# Mutating a nanobody against a GIY-YIG nuclease family protein

Target, a GIY-YIG nuclease family protein from Bacteroidota: MNFYVYIIYSTSRNIFYTGISTNPIKRLQYHNNAKDGFTSHGRPWQLLWSTYIGSRSDAEALEKKIKNLSQQRKIHFMKKYHDGIYDAELFNSLKS

Starting nanobody: DVQLVESGGGLVQPGGSLRLSCAASESIFKNYAMAWYRQGPGEQRELVAVIKISGSTNYADSVKGRFTISRDNAKNMVYLLMSNLRPEDTAVYYCNRVHREPWGQGTQVTVSS

Predicted complex (target, then binder):
Amino acid sequence: MNFYVYIIYSTSRNIFYTGISTNPIKRLQYHNNAKDGFTSHGRPWQLLWSTYIGSRSDAEALEKKIKNLSQQRKIHFMKKYHDGIYDAELFNSLKS
Amino acid sequence: DVQLVESGGGLVQPGGSLRLSCAASESIFKNYAMAWYRQGPGEQRELVAVIKISGSTNYADSVKGRFTISRDNAKNMVYLLMSNLRPEDTAVYYCNRVHREPWGQGTQVTVSS
């Protein structure tokens, strides 16, 4: 299947959310329209990073690994895999 | 200043093709993934296609295989090549960074026989 791992960022809450989806762009819209659940409280979300994985099981494994990282370690991870970045100005602001 | 100017829309028959263009100010274009959105009558704006700075692309399922997003970094331009157009593709099309303000005026695409 065509699964991605993605990281979104809440400017209002200064927090990250990690998920998997076959379409991270559509999933971002879902999060920003959600009235219920964890992500509804962090709107608006910005898509910060994503990478194509392929299989659901491999995407879930990476998702779990990223979720276990501290916020600083998530930033380091995204810096290492920089090709996944959607917004270089936002990302750079988070490193300082 | 943040400026986005969409163009290239028009009236086409089902099965036809159009190429949309987006001129973005350098402040928007240089360090951002760029995207095309569309909004039909009475509908919410939906994300259609994205192209990262690296050139990697992603598409909504409804347009995959029919639409192609591209960017020209030298000209600060983003394009959407639309093929095999259907009546349900009728909408105002907008370009932007992913989920950011401000928005341009958009360009109308109408697919009708």

The site on the target combines a helix bearing Ile25, Leu28 and Asn32, strand residues including Tyr4, Gln46 and Ser50, and an acidic stretch from Asp83 to Glu89 that surrounds Tyr86. Numbering is sequential along each chain, with no antibody scheme applied.

All structures and binding changes here come from computation, and none has been checked by experiment. Each mutant is made from, and compared with, the best design so far, called the template. Mutations are always in the nanobody.

## Tyr59→Thr and Arg100→Trp

Q: What comes of a smaller residue in CDR2 and an aromatic one in CDR3?

A: Predicted binding is about unchanged, so the template stays. Tyr59 only grazes target Asn23, while Arg100 hydrogen-bonds to target Gln46 and forms a salt bridge with Asp87. Neither replacement holds a steady contact. New contacts elsewhere, including a hydrogen bond from nanobody Ser56 to target Asp83, may compensate.

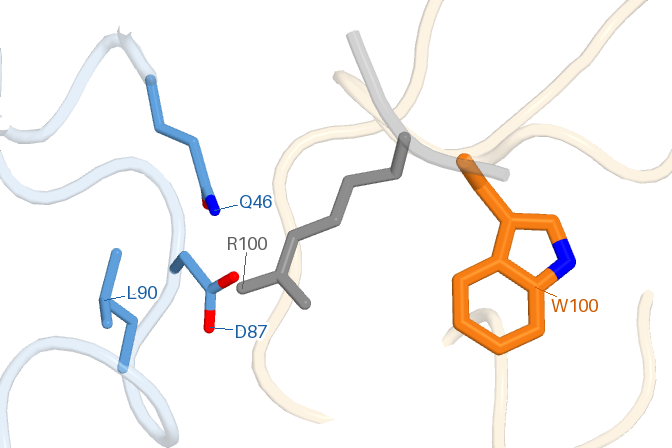
Arg100→Trp, with the old side chain gray, the new one orange, and target Gln46, Asp87 and Leu90 blue. These views use one predicted model apiece and draw its polar contacts as dashes; the discussion ignores those that don't recur across predictions.

## Asn31→Lys and Tyr59→Asn

Q: How does a positive charge in CDR1 fare alongside Asn59 in CDR2?

A: The prediction stays about level, and neither mutation is kept. Lys31 preserves the backbone hydrogen bond to target Ala88 and adds a salt bridge with Glu89, while Asn59 loses a faint contact with target Asn23. Charge pairs compete with water, which may limit the new bridge's value.

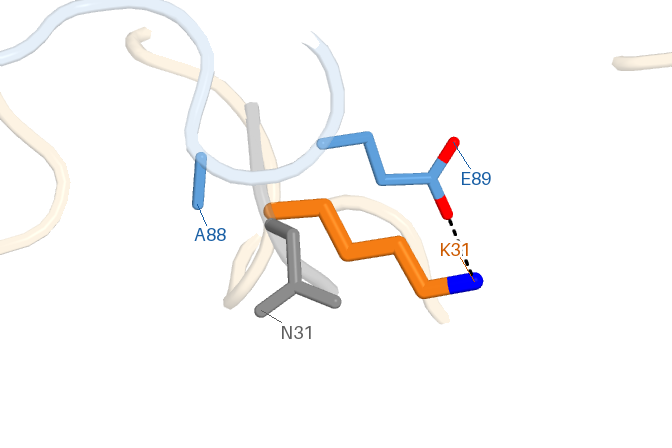
Asn31→Lys beside target Ala88 and Glu89.

## Lys52→Ser and Thr57→Asn

Q: What if CDR2 takes two short polar replacements?

A: A predicted loss follows, and the template stands. Lys52 hydrogen-bonds to both the backbone and side chain of target Ser50 and rests against Tyr86; Thr57 has no lasting contact. The mutant cannot be placed reliably, but serine is probably too short to reach lysine's partners.

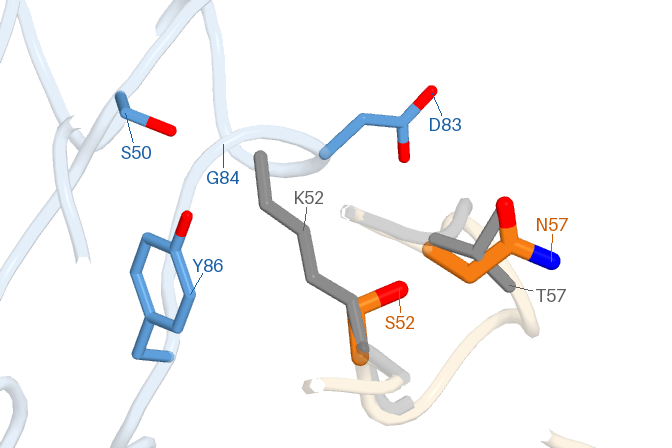
Lys52→Ser and Thr57→Asn overlaid on the template's pose, near target Ser50 and Tyr86.

## Ala33→Pro and Lys52→Arg

Q: What do proline in CDR1 and a different cation in CDR2 do?

A: They bring a large predicted loss and are dropped. Ala33 shares a backbone hydrogen bond with target Tyr86, a pairing that proline, with no amide hydrogen, could disrupt. Arginine keeps the charge but may fit poorly at target Ser50. Without a dependable pose, both ideas remain inferences.

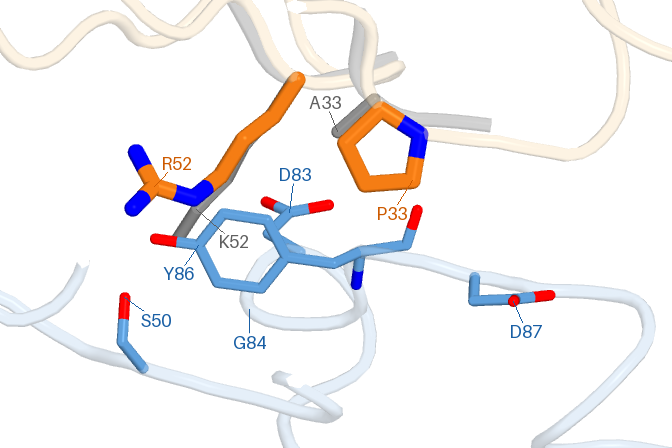
Ala33→Pro and Lys52→Arg overlaid on the template's pose, near target Ser50, Tyr86 and Asp87.

## Tyr32→Asp and Ala33→Val

Q: How does CDR1 respond to an acid and a branched neighbor?

A: With a predicted loss, leaving the template unchanged. Tyr32 lies against target Asp87 and Glu89, hydrogen-bonding to the latter. Aspartate might be repelled there, and Val33 might crowd target Tyr86, though the mutant's placement is uncertain.

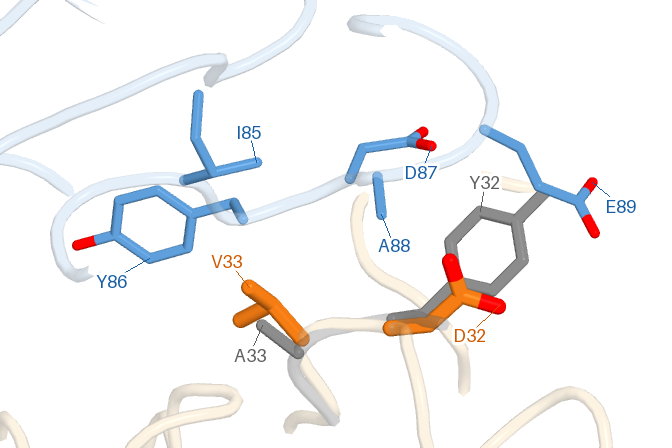
Tyr32→Asp and Ala33→Val overlaid on the template's pose, along target Ile85 to Glu89.

## Asn31→Gly and Tyr32→Trp

Q: What about glycine next to a larger ring in CDR1?

A: The result is a predicted loss, and neither is adopted. No trustworthy pose emerges. Glycine may loosen the backbone that pairs with target Ala88, or tryptophan may be too broad for tyrosine's place against target Asp87 and Glu89.

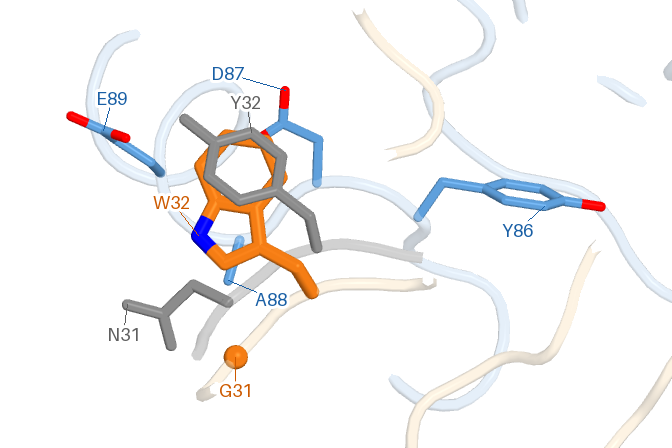
Asn31→Gly and Tyr32→Trp beside target Tyr86 to Glu89.

## Asn58→Ile and His99→Gln

Q: What follows from a hydrophobic residue in CDR2 and an amide in CDR3?

A: A predicted gain makes this mutant the new template. Asn58 hydrogen-bonds to target Tyr4 and touches Ile25; Ile58 gives up the bond and nestles against both, plausibly a better match for their largely nonpolar side chains. Gln99 retains histidine's contact with target Leu28 but, in this model, lacks its hydrogen bond to Asn32. The hydrogen bond to target Glu89 also shifts from nanobody Tyr32 to Asn31. Neither mutation can be credited alone.

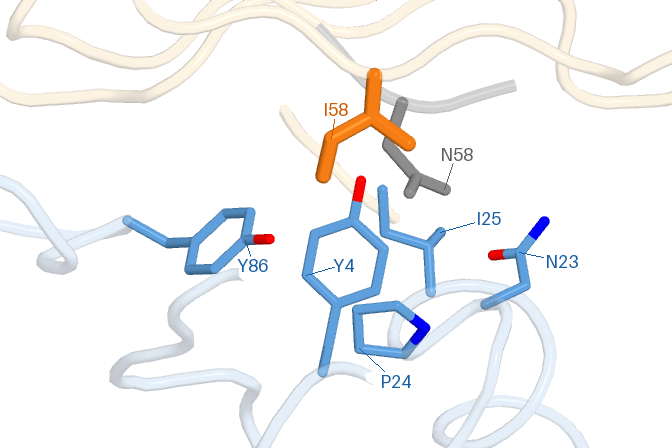
Asn58→Ile near target Tyr4, Pro24 and Ile25.

## Gln99→Asn and Arg100→Ala

Q: What happens when two CDR3 side chains are shortened?

A: Little changes in the prediction, and the template is retained. Asn99 only brushes target Leu28, and Ala100 loses arginine's bonds to target Gln46 and Asp87. The contacts do not explain this tolerance, although it again suggests that Arg100 is replaceable.

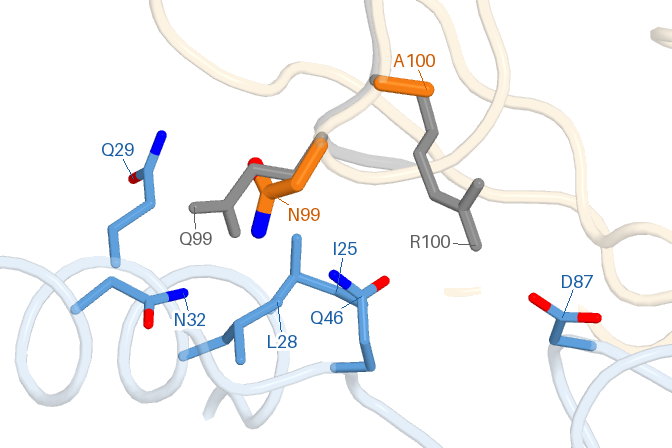
Gln99→Asn and Arg100→Ala near target Leu28, Asn32, Gln46 and Asp87.

## Tyr32→Phe and Ser54→Asn

Q: What is the effect of removing a CDR1 hydroxyl and placing an amide in CDR2?

A: The pair yields a predicted gain, and both mutations enter the template. Phe32 lies against target Asp87 and Glu89 as tyrosine does. Asn54 trades serine's hydrogen bonds to target Asp83 for a glancing touch. Elsewhere, nanobody Asp61 gains a salt bridge with target Lys26, and nanobody Asn31 loses its hydrogen bond to target Glu89. Shedding a hydroxyl with no target partner may help, but the local contacts offer no clear explanation.

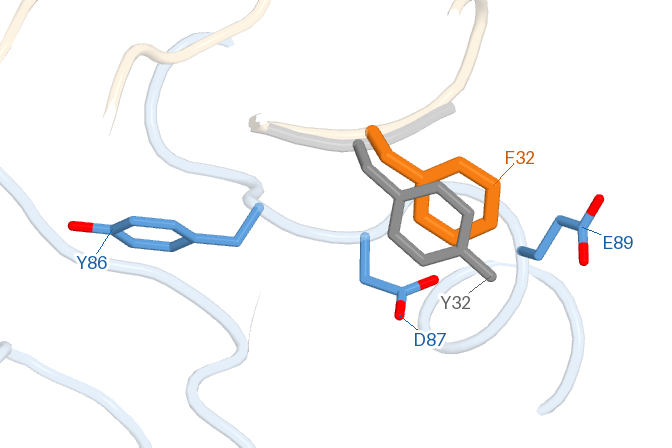
Tyr32→Phe beside target Tyr86, Asp87 and Glu89.

## Lys52→Phe and Val98→Ile

Q: How does more hydrophobic bulk in CDR2 and CDR3 fare?

A: The predicted loss is large, and the template stays. Phenylalanine cannot supply lysine's hydrogen bonds to target Ser50. Val98 lightly touches target Leu28, Gln46, Leu47 and Tyr86, where isoleucine might crowd. No reliable pose is available to separate these effects.

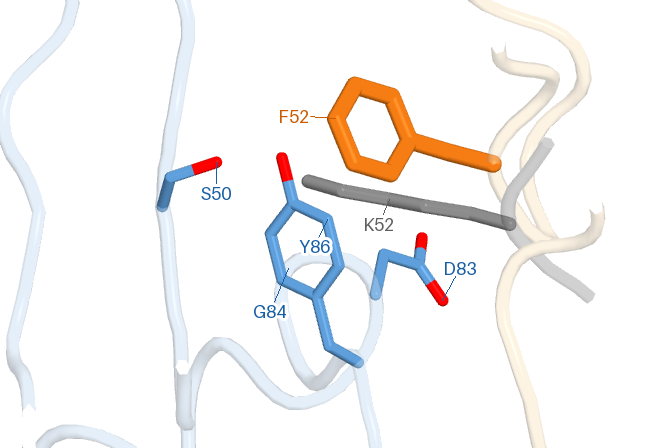
Lys52→Phe near target Ser50, Asp83, Gly84 and Tyr86.

## Lys52→Phe and Arg100→Asn

Q: What if Phe52 is paired with a neutral residue at position 100?

A: This gives a large predicted loss and is set aside. The pose is uncertain, but the new side chains cannot recreate the lysine's bonds to target Ser50 or the salt bridge with Asp87. Since position 100 tolerates other replacements, Phe52 is the likelier cause.

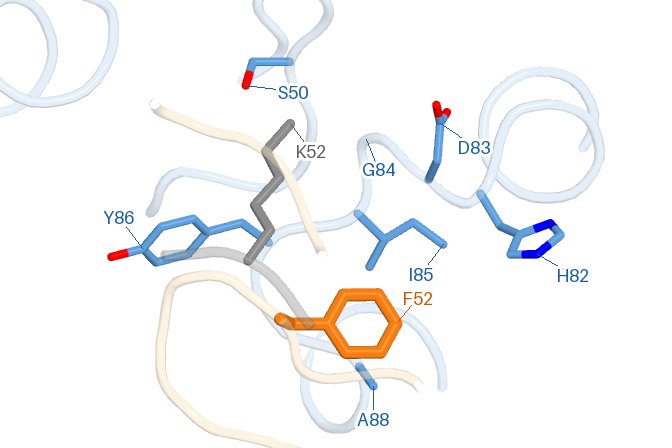
Lys52→Phe with target Ser50 and His82 to Tyr86.

## Asn31→Ser and Arg100→Gly

Q: What do smaller residues in CDR1 and CDR3 bring?

A: A large predicted loss rules the pair out. Ser31 keeps the backbone bond to target Ala88, while Gly100 loses the bridge to target Asp87. Two links also vanish elsewhere: nanobody Asp61 to target Lys26, and nanobody Gln99 to the backbone of target Trp45. Because tryptophan and alanine are tolerated at 100 in earlier templates, glycine's flexibility may matter more than the missing charge. Ser31 could also contribute.

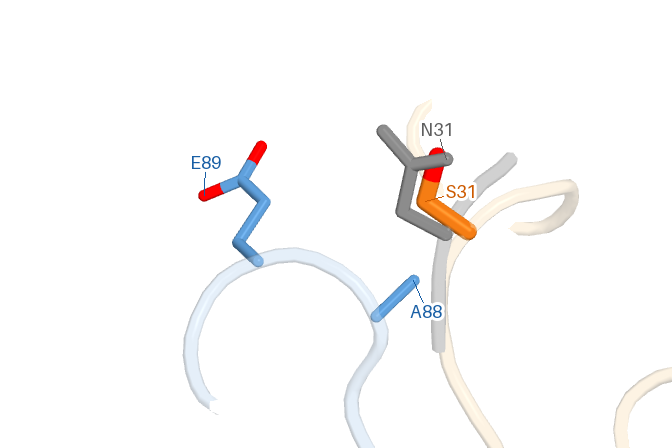
Asn31→Ser beside target Ala88 and Glu89.

## Phe32→Tyr and Lys52→Met

Q: How does restoring tyrosine combine with a long, uncharged residue at 52?

A: The outcome is a large predicted loss, so neither is kept. Tyr32 maintains the ring's contacts with target Asp87 and Glu89. Met52 lies against target Gly84 and Tyr86 but makes no bonds to Ser50, suggesting that packing cannot replace lysine's amino group. Nanobody Ile58 also loses touch with target Pro24.

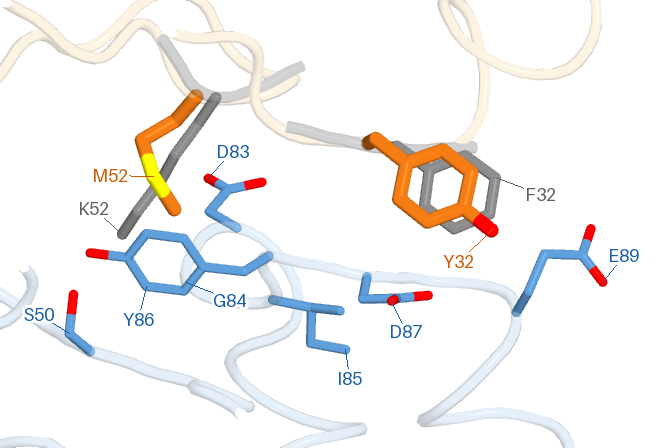
Lys52→Met and Phe32→Tyr near target Ser50, Gly84, Tyr86 and Glu89.

## Val50→Ile and Gln99→Arg

Q: What results from larger side chains in CDR2 and CDR3?

A: A loss is predicted, and the template holds. Ile50 contacts target Ile25 and Tyr86, like valine. In the current template, Gln99 hydrogen-bonds to target Asn32; Arg99 merely rests against it, while keeping the links to target Leu28, Trp45 and Gln46. That missing bond may contribute, as may the loss of the bridge from nanobody Asp61 to target Lys26.

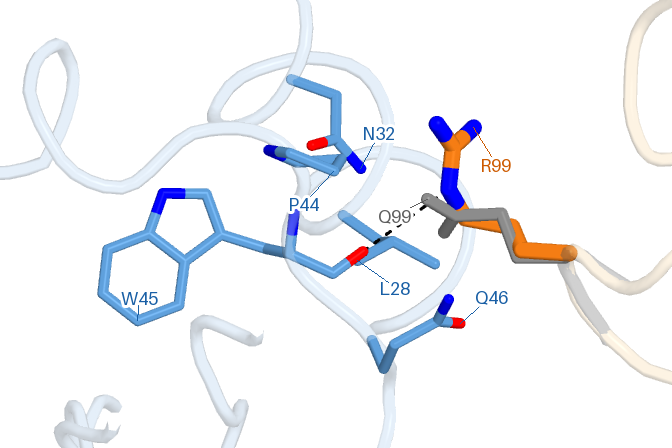
Gln99→Arg among target Leu28, Asn32, Trp45 and Gln46.

## Phe32→Tyr and Lys52→Leu

Q: How does leucine at 52 perform alongside Tyr32?

A: It shows a large predicted loss, and the mutant is discarded. Leu52 touches target Gly84 and Tyr86 but leaves Ser50 without lysine's bonds, as methionine does. Tyr32 adds a hydrogen bond to target Glu89, apparently too little to compensate, and nanobody Gln99 loses its bond to target Trp45.

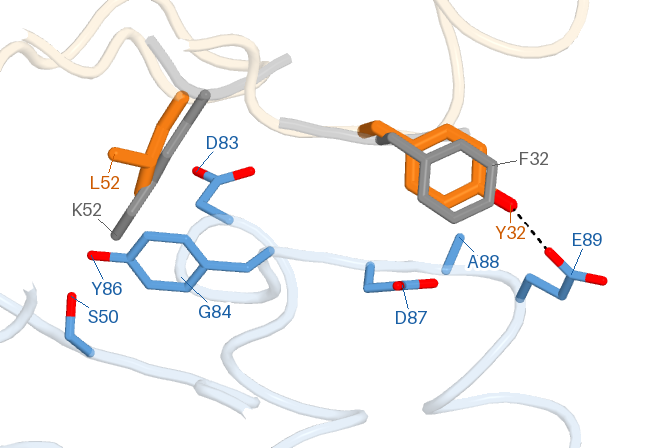
Lys52→Leu and Phe32→Tyr near target Ser50, Gly84, Tyr86 and Glu89.

## Phe32→Tyr and Val50→Thr

Q: What happens when CDR1 and CDR2 each acquire a hydroxyl?

A: The template stays, as the predicted loss is large. Thr50 keeps valine's contact with target Ile25 but not Tyr86, so a polar group may suit this patch poorly. Tyr32 bonds to target Glu89, while nanobody Gln99 loses its bond to target Trp45. Restored Tyr32 has now appeared in three large losses and may share responsibility.

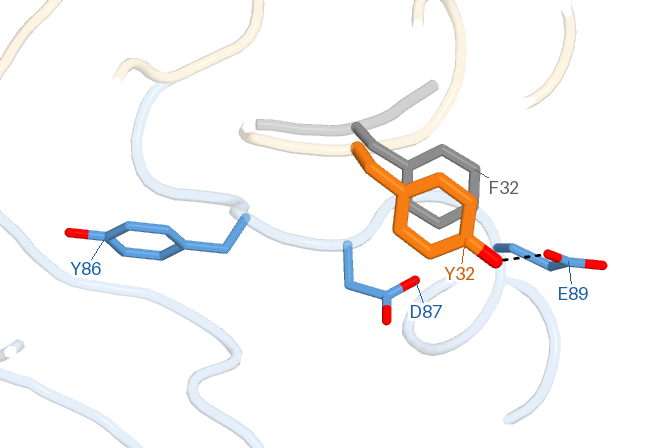
Phe32→Tyr beside target Tyr86, Asp87 and Glu89.

## Ala33→Phe and Asn54→Pro

Q: What do an aromatic ring in CDR1 and proline in CDR2 produce?

A: They produce a large predicted loss and are not carried forward. Ala33 sits against target Tyr86, probably leaving little room for a ring. Asn54 only skims target Asp83, but proline could distort CDR2. The mutant has no convincing pose to confirm either idea.

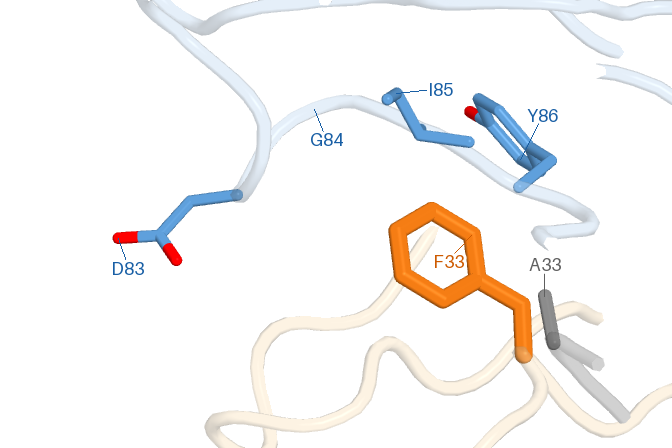
Ala33→Phe near target Asp83 to Tyr86.

## The resulting design

The best design carries Tyr32→Phe, Ser54→Asn, Asn58→Ile and His99→Gln. It shows a large predicted gain over the start, with an interface modelled at moderate confidence.

Final nanobody: DVQLVESGGGLVQPGGSLRLSCAASESIFKNFAMAWYRQGPGEQRELVAVIKINGSTIYADSVKGRFTISRDNAKNMVYLLMSNLRPEDTAVYYCNRVQREPWGQGTQVTVSS

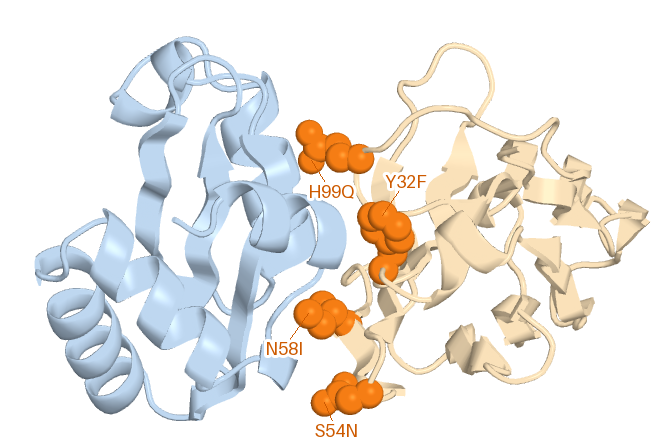
The final complex, with the target pale blue, the nanobody pale orange and the mutated side chains as orange spheres.

## What this target wants

The predictions favor lysine at nanobody position 52, bonding to target Ser50 and lying against Tyr86. Every mutant replacing it shows a predicted loss, although each carries a second mutation. They also favor nonpolar side chains around target Ile25, supplied by nanobody Leu47, Val50 and Ile58.

In CDR1, the preferred arrangement has the backbones of residues 31 and 33 paired with target Ala88 and Tyr86, a small alanine at 33, and Phe32 against target Asp87 and Glu89. In CDR3, Gln99 combines contact with target Leu28 and hydrogen bonds to Asn32, Trp45 and Gln46. Salt bridges are a less consistent guide: nanobody Asp61 pairs with target Lys26 in the best design, yet the bridge from Arg100 can be lost with little predicted change.

The paired mutations argue against proline or bulk at 33, aspartate or tryptophan at 32, a return to Tyr32, threonine at 50, and glycine at 31 or 100.